Edits to a helical minibinder modelled against GabR

The starting design was a small helical protein that sat with its second and third helices, and the loop between them, against the HTH-type transcriptional regulatory protein GabR from Anaerococcus. Structures and outcomes alike were computed by a prediction model, not measured, and real binding may differ.

Target: MDILINAQSEDPIYIQIKNQIIKAIIEGSLKNNEQLPSLRGLAKELKVSILTVNRAYTELESEGFIVGVQGSGFFVGDTQSLIVKEQYIREIENLFSQAVNLANISNLNLKDLKQLLEMIYKIEIND

Starting design: PKKLTKEELLEIFREVLDAIDEELEDLDEEDFDRNFSLYISAFMKEFYKEYPYISEDDENVDEAFEEAFEELEERRARRRAQ

Co-folded model of the target and the binder:
Amino acid sequence: MDILINAQSEDPIYIQIKNQIIKAIIEGSLKNNEQLPSLRGLAKELKVSILTVNRAYTELESEGFIVGVQGSGFFVGDTQSLIVKEQYIREIENLFSQAVNLANISNLNLKDLKQLLEMIYKIEIND
Amino acid sequence: PKKLTKEELLEIFREVLDAIDEELEDLDEEDFDRNFSLYISAFMKEFYKEYPYISEDDENVDEAFEEAFEELEERRARRRAQ
């Protein structure tokens, strides 16, 4: 598993680990029921603390991406519905990024964008 | 709510790691690592329930855990050398 830690990122290290594991699951390079590295093994490979890796695994477990199996370690769980949801979230983020770019060109600020989103959400969901 | 010092955290982690090492002492290194991960995960969940005032971002927790773990690794290395 190829995880790259970027010390210059705004994301905490445990978030970077978590997100790259999710990406590997979505892309299929980590398959259902595949075993994850041990906390010690991954921490040594990435040169990060054991508790940093543990926090990433704990959040992945709470979100349903992995499961601890007594006597055996951590494994990728049954993740098909989570994979589909994550793909939709990524599409939404891309659309928001495009909207932010247009707002910058049009001199709309964050407050303006929030009002637009609230209005759109209200129209689309209530009908 | 009582704040724990780094020295108090270190003592807590020493005791837990020693207990885990004793429980897993007969396993080869690969099986040790797998089971160690599960024990640490379970312990840290209970630790934050017991000490909800301690942030998961608290650097003293990381530093104390790493120090206690390094001490354990040194003891394990000495056992293998004998």

The binder's second helix lay across target Leu39 and the hairpin from Gly68 to Phe74, while its third helix covered target Ser49, Ile50 and Leu51. Acidic binder side chains paired with target Arg40 and Arg55. Each mutant was built from and compared with the template, the best design up to that point.

The first mutant had tryptophan in place of Asn35, which touched target Gly71, and tyrosine in place of Phe69, which lay against target Arg40 and Ile50. It ranked higher and became the template. Trp35 reached target Gln70 as well, Tyr69 added a hydrogen bond to Arg40, and binder Phe32, Asp33 and Phe36 settled against that arginine. The broader indole or the added hydroxyl could have been responsible.

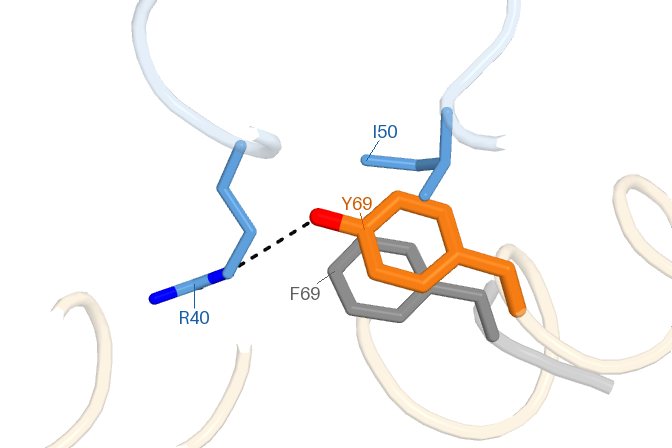
Tyrosine in place of Phe69 beside target Arg40 and Ile50, with the old side chain gray, the new one orange and target residues blue. In every panel, a dashed line is a polar contact in that particular model; only those that persist from model to model count as bonds in the text.

Asparagine in place of Glu56 was combined with leucine in place of Phe65 and serine in place of Glu73. The two glutamates had formed salt bridges with target Arg55 and Arg40, respectively, and the phenylalanine had covered target Ile50 and Leu51. The mutant ranked far lower and could not be placed reliably. Losing charge pairs and an aromatic ring together may have left too little to hold it.

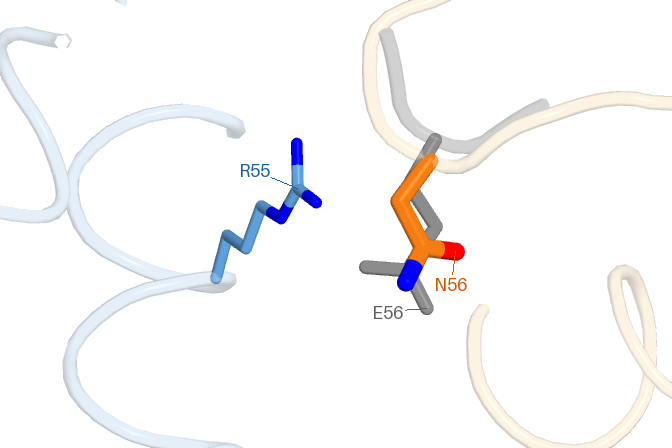
Asparagine in place of Glu56 near target Arg55, with the mutant overlaid on the template's pose.

Another mutant carried phenylalanine in place of both Leu38, which rested on the target hairpin, and Ser41, which touched target Phe74, plus arginine in place of Phe65 over target Ile50 and Leu51. The calculation strongly disfavored it and gave no dependable binding position. Crowding near Phe74 and a charge on a hydrophobic patch were both plausible causes.

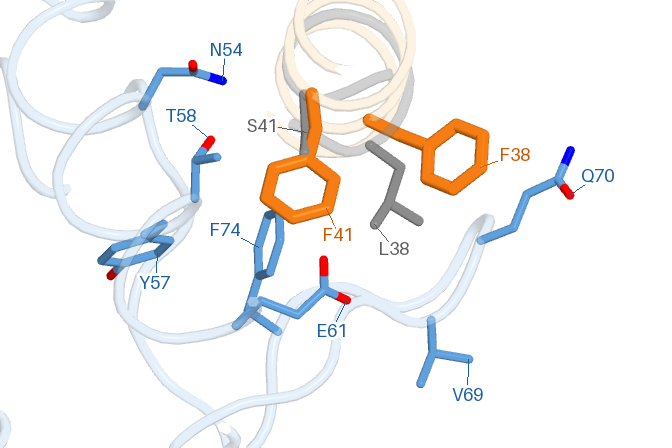
Phenylalanine in place of Leu38 and Ser41, with target Thr58, Val69, Gln70 and Phe74.

Lysine in place of Glu29 and alanine in place of Phe36 altered residues contacting target Arg40, while glutamate in place of Asp57 lengthened a partner of target Arg55. The set was predicted to be highly deleterious. Glu57 kept its salt bridge, but Lys29 brought positive charge near Arg40 and Ala36 lost contact. Binder Asp33 also lost its bridge to Arg40, although Glu66 gained one. Disruption around that arginine was the likely cost.

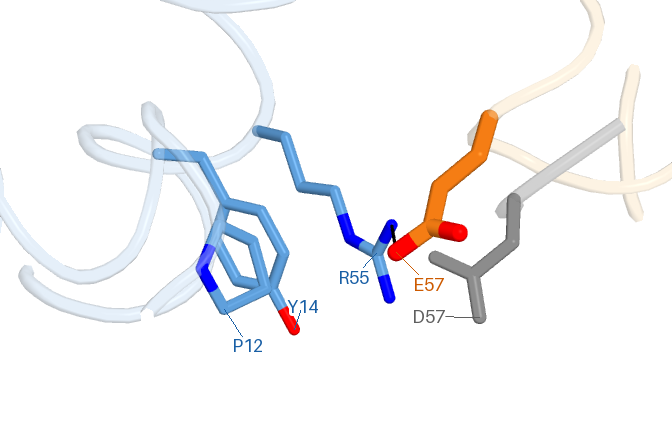
Glutamate in place of Asp57, with target Pro12, Tyr14 and Arg55.

Aspartate in place of Glu56, the partner of target Arg55, was tested with tryptophan in place of Phe65, the cover for target Ile50 and Leu51. The modelled interaction became much weaker. Asp56 still paired with Arg55, but Trp65 touched only Leu51. Binder Asp57 lost its salt bridge, and Asp62 and Glu66 lost hydrogen bonds to target Ser49 and Ile50. The bulkier ring or the shorter acid may have shifted this part of the binder.

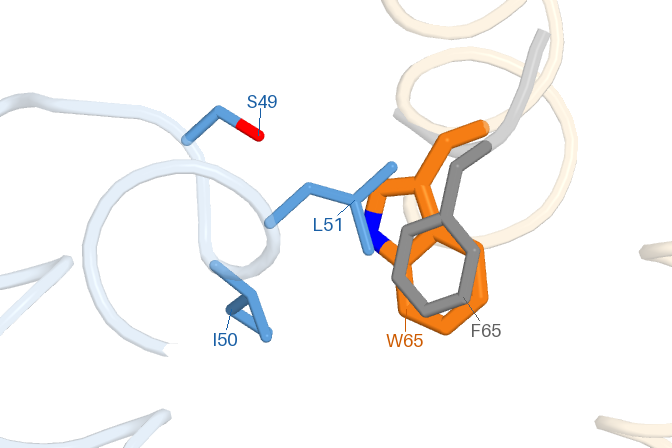
Tryptophan in place of Phe65, with target Ser49, Ile50 and Leu51.

The next mutant had phenylalanine in place of both Ser41 and Met44, which touched target Phe74 and Leu51, respectively, and lysine in place of Glu73, which paired with target Arg40. It came out far behind in the prediction. Phe41 spread onto target Tyr57, Thr58 and Glu61, and Phe44 stayed on Leu51, but Lys73 made no lasting contact and binder Ser37 left Phe74. The rings may have wedged the helix outward, and the charge reversal may also have hurt.

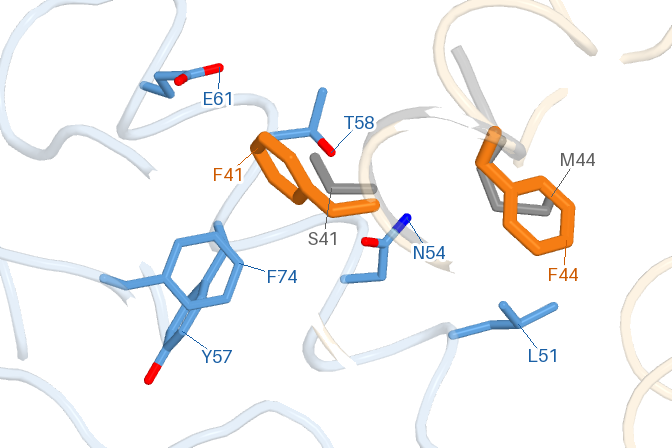
Phenylalanine in place of Ser41 and Met44, with target Leu51, Tyr57, Thr58, Glu61 and Phe74.

Glutamine was introduced in place of both Asp33, which touched target Ser38 and paired with Arg40, and Asp62, which hydrogen-bonded to target Ser49. This mutant ranked far lower, with an uncertain placement on the target. Both side chains became longer and uncharged, and their effects could not be separated.

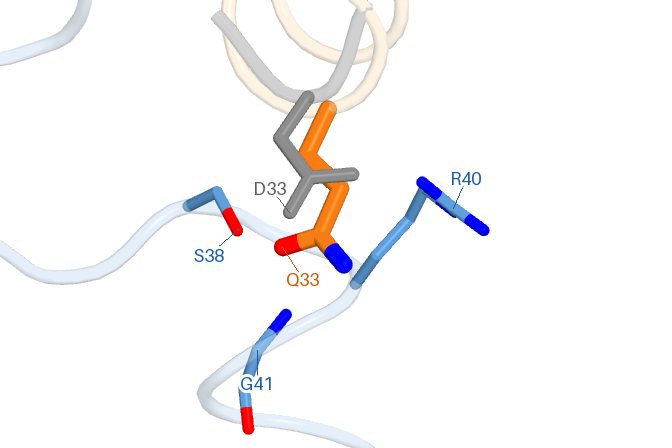
Glutamine in place of Asp33 near target Ser38, Arg40 and Gly41, with the mutant overlaid on the template's pose.

Lysine in place of Arg34, which rested on target Ser72, came with aspartate in place of Val61, which only grazed target Leu51. The pair was predicted to be severely deleterious, and no credible arrangement of the complex emerged. The sparse original contacts did not explain this, though aspartate suits neither a helix nor a hydrophobic neighbor.

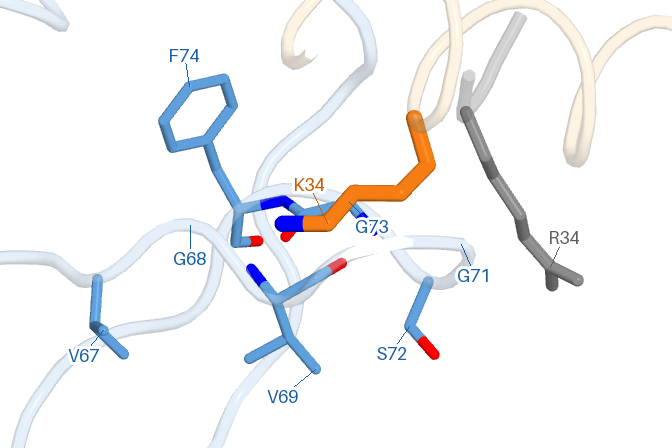
Lysine in place of Arg34 near the target hairpin from Val67 to Phe74, with the mutant overlaid on the template's pose.

Three residues around target Leu51 were changed together, with phenylalanine in place of Met44, isoleucine in place of Val61 and methionine in place of Phe65, which also touched target Ile50. The modelled interaction weakened sharply. Phe44 and Ile61 made no stable contact, and Met65 retained only Leu51. This patch apparently depended on shape as well as hydrophobicity.

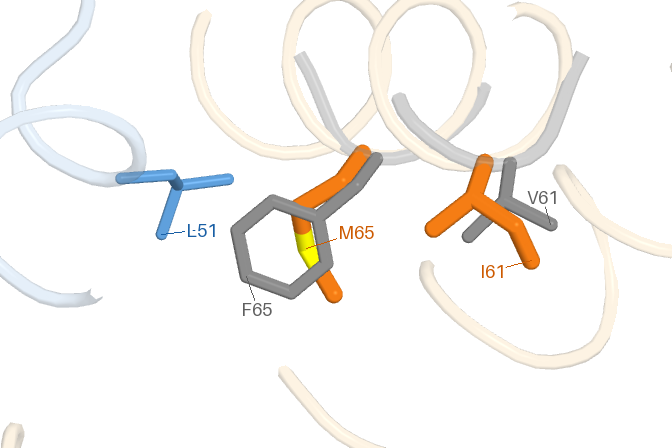
Methionine in place of Phe65 and isoleucine in place of Val61 near target Leu51, with the template overlaid on the mutant's pose.

Asparagine in place of Asp33, glutamine in place of Glu56 and tyrosine in place of Asp62 changed the acids that contacted target Arg40, Arg55 and Ser49, respectively. The set was predicted to be neutral, and the template was kept. Asn33 hydrogen-bonded to Arg40, the backbone of Gln56 bonded to Arg55, and Tyr62 lay against target Leu51, while binder Tyr69 lost its packing against Arg40. The new contacts may have offset the missing charges.

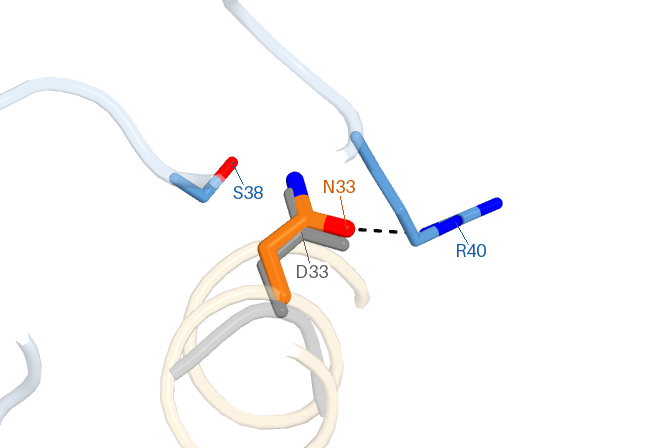
Asparagine in place of Asp33, with target Ser38 and Arg40.

A further mutant had glycine in place of Arg34, on target Ser72, valine in place of Ser41, on target Phe74, and proline in place of Glu59, which had no consistent target contact. It came out ahead in the prediction and became the template. Gly34 only brushed the hairpin, and Pro59 stayed clear of the target. Val41 remained on Phe74 and its backbone hydrogen-bonded to target Asn54, which binder Met44 now touched too. A compact hydrophobic side chain may have fitted well here, and proline may have steadied the start of the third helix, but no edit was isolated.

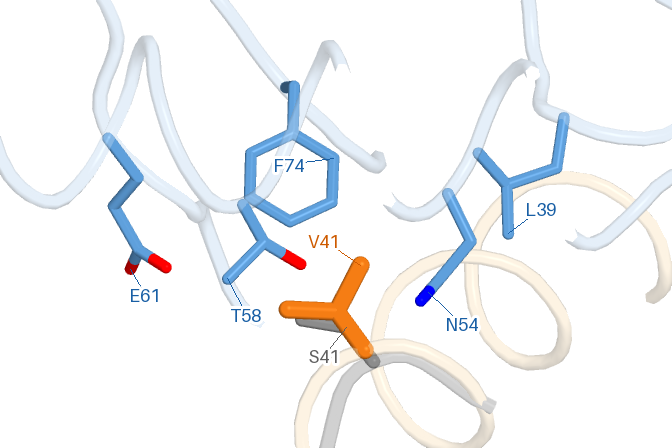
Valine in place of Ser41, with target Leu39, Asn54, Thr58, Glu61 and Phe74.

Threonine in place of Ser37, tryptophan in place of Leu38 and valine in place of Ile40 followed. Ser37 had hydrogen-bonded to the backbone of target Leu39, Leu38 had spanned the hairpin, and Ile40 had touched Leu39. The mutant ranked about level with the template and was not carried forward. Thr37 kept the hydrogen bond and added target Gly73, Trp38 lost target Gly73 and Phe74, and Val40 stayed on Leu39. Gains and losses perhaps balanced.

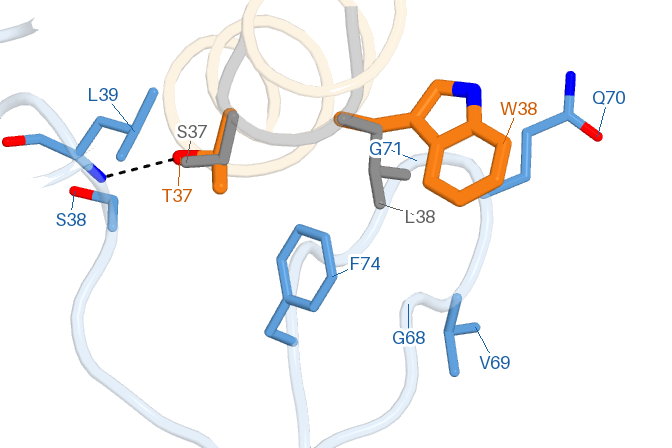
Tryptophan in place of Leu38 and threonine in place of Ser37, with target Leu39, Val69, Gln70 and Phe74.

Isoleucine in place of Phe36, which lay against target Arg40 and Ile50, was paired with tyrosine in place of Lys45, which touched target Thr58 and formed a salt bridge with Glu61. The calculation heavily disfavored the pair. Neither new residue held a contact, and binder Phe32 and Asp33 lost their packing against Arg40. The missing ring, the missing charge or both probably accounted for this.

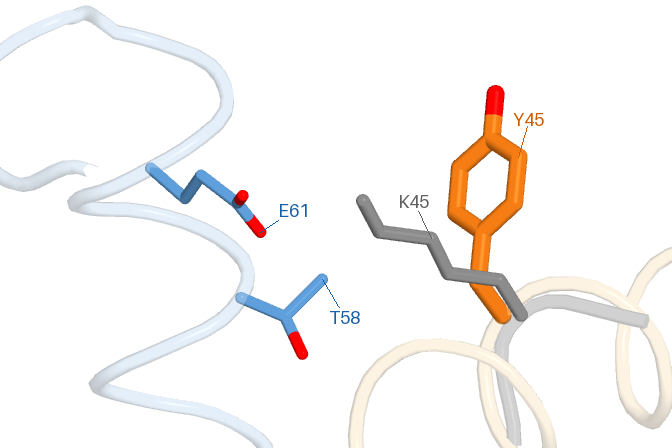
Tyrosine in place of Lys45, with target Thr58 and Glu61.

Asparagine in place of Asp33 and tyrosine in place of Asp62, at target Arg40 and Ser49, were tried again, now with glutamine in place of Glu66, which hydrogen-bonded to the backbone of target Ile50. The modelled interaction was essentially unchanged, so the template stayed. Asn33 again bonded to Arg40, Tyr62 touched target Leu51, and Gln66 preserved the bond to Ile50. That bond presumably needed only an acceptor, which an amide supplies.

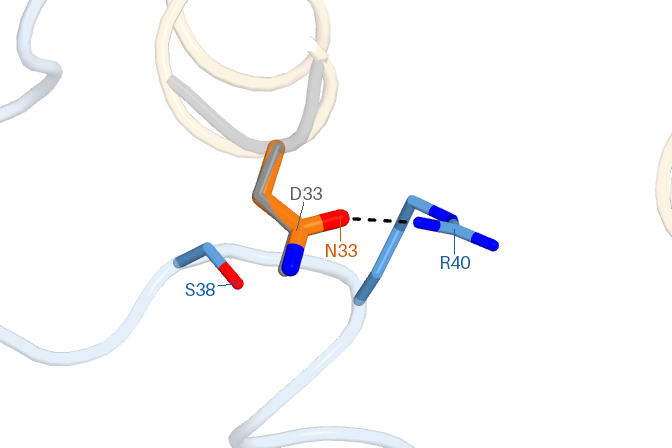
Asparagine in place of Asp33, beside target Ser38 and Arg40.

Threonine in place of Ser37, at target Leu39, and tryptophan in place of Leu38, on the hairpin, were also tested with Ile40 intact. The pair was predicted to be neutral and was not kept. Both behaved as before, while binder Gly34 and Trp35 gained backbone hydrogen bonds to target Gly73 and Gly71. The matching outcome suggested that isoleucine and valine served about equally at position 40.

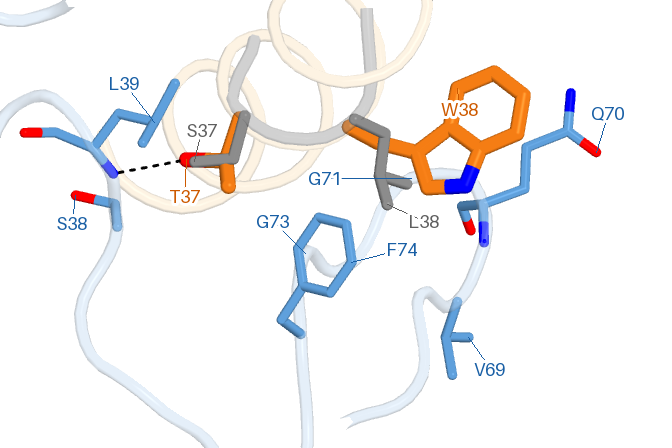
Tryptophan in place of Leu38 and threonine in place of Ser37, with target Leu39, Gln70, Gly73 and Phe74.

Aspartate in place of Glu29, a partner of target Arg40, was combined with tyrosine in place of Asp31, which skimmed target Gly71. The mutant came out even in the prediction, leaving the template unchanged. Asp29 no longer reached the arginine, and Tyr31 remained peripheral. The lost salt bridge seemed dispensable, perhaps because binder Asp33 and Glu73 were still present.

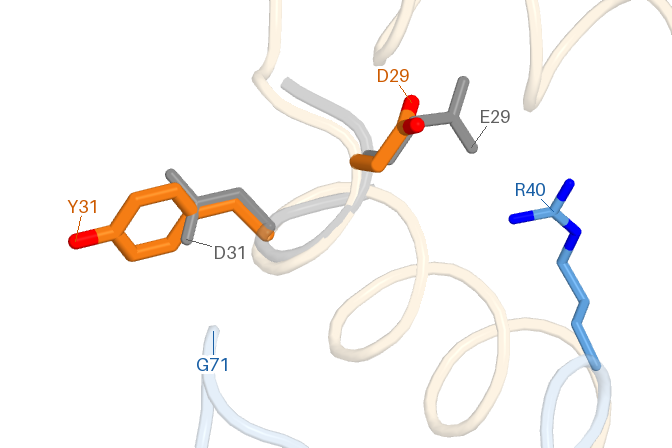
Tyrosine in place of Asp31 and aspartate in place of Glu29, with target Arg40 and Gly71.

Histidine in place of Asp33, lysine in place of Val41 and tyrosine in place of Asp62 altered contacts with target Arg40, Phe74 and Ser49, respectively. The mutant ranked far lower and had no well-defined position on the target. Since Tyr62 had been tolerated before, the likelier causes were a long, charged side chain against Phe74 or an imidazole beside Arg40.

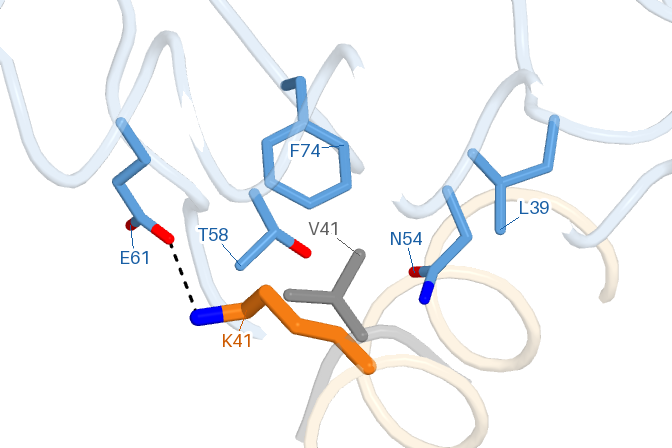
Lysine in place of Val41, with target Leu39, Asn54, Thr58, Glu61 and Phe74.

Leucine in place of Ser37 and threonine in place of Ile40, both at target Leu39, were combined with aspartate in place of Glu56, at target Arg55. The calculation strongly disfavored this mutant and could not settle its placement. Leucine lacks the hydroxyl that serine and threonine offered the Leu39 backbone, and Thr40 made a hydrophobic contact more polar. Asp56, seen earlier in another low-ranking mutant, may also have contributed.

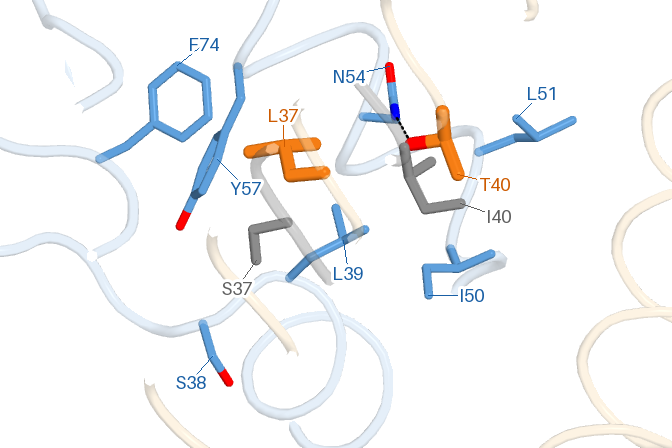
Leucine in place of Ser37 and threonine in place of Ile40, with target Ser38, Leu39, Ile50 and Phe74.

The best design overall was the template carrying Gly34, Trp35, Val41, Pro59 and Tyr69. It ranked higher than the starting design, and its interface was predicted with confidence.

Final design: PKKLTKEELLEIFREVLDAIDEELEDLDEEDFDGWFSLYIVAFMKEFYKEYPYISEDDPNVDEAFEEAYEELEERRARRRAQ

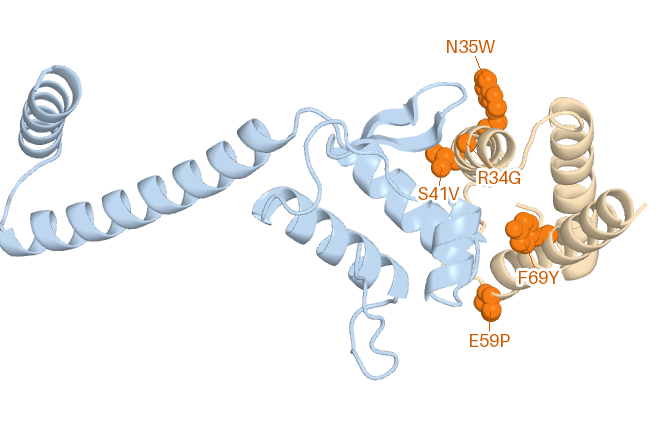
The final complex, with the target pale blue, the binder pale orange and side chains that differ from the start as orange spheres.

Although most edits were assessed only in combination, the predictions favored surrounding target Arg40 with aromatic rings at binder positions 36 and 69, an acid at 73, and aspartate or asparagine at 33. Near target Leu39 and Phe74, they favored a small hydroxyl side chain at 37, isoleucine or valine at 40, and a compact residue such as valine at 41. The hairpin accepted tryptophan at 35 and leucine or tryptophan at 38. Target Ile50 and Leu51 were best covered by Met44 and Phe65, with an acceptor at 66 for the Ile50 backbone. Lys45 suited target Glu61, while an acid at 57 and glutamate or glutamine at 56 suited target Arg55.

The calculation disfavored every mutant that replaced Phe36, Met44 or Phe65, shortened residue 56, put phenylalanine or lysine at 41, or introduced lysine at 29 or 73 near target Arg40. Some acids could be exchanged for neutral polar residues at little predicted cost, but reversed charges and bulk in the closely packed center were the features to avoid.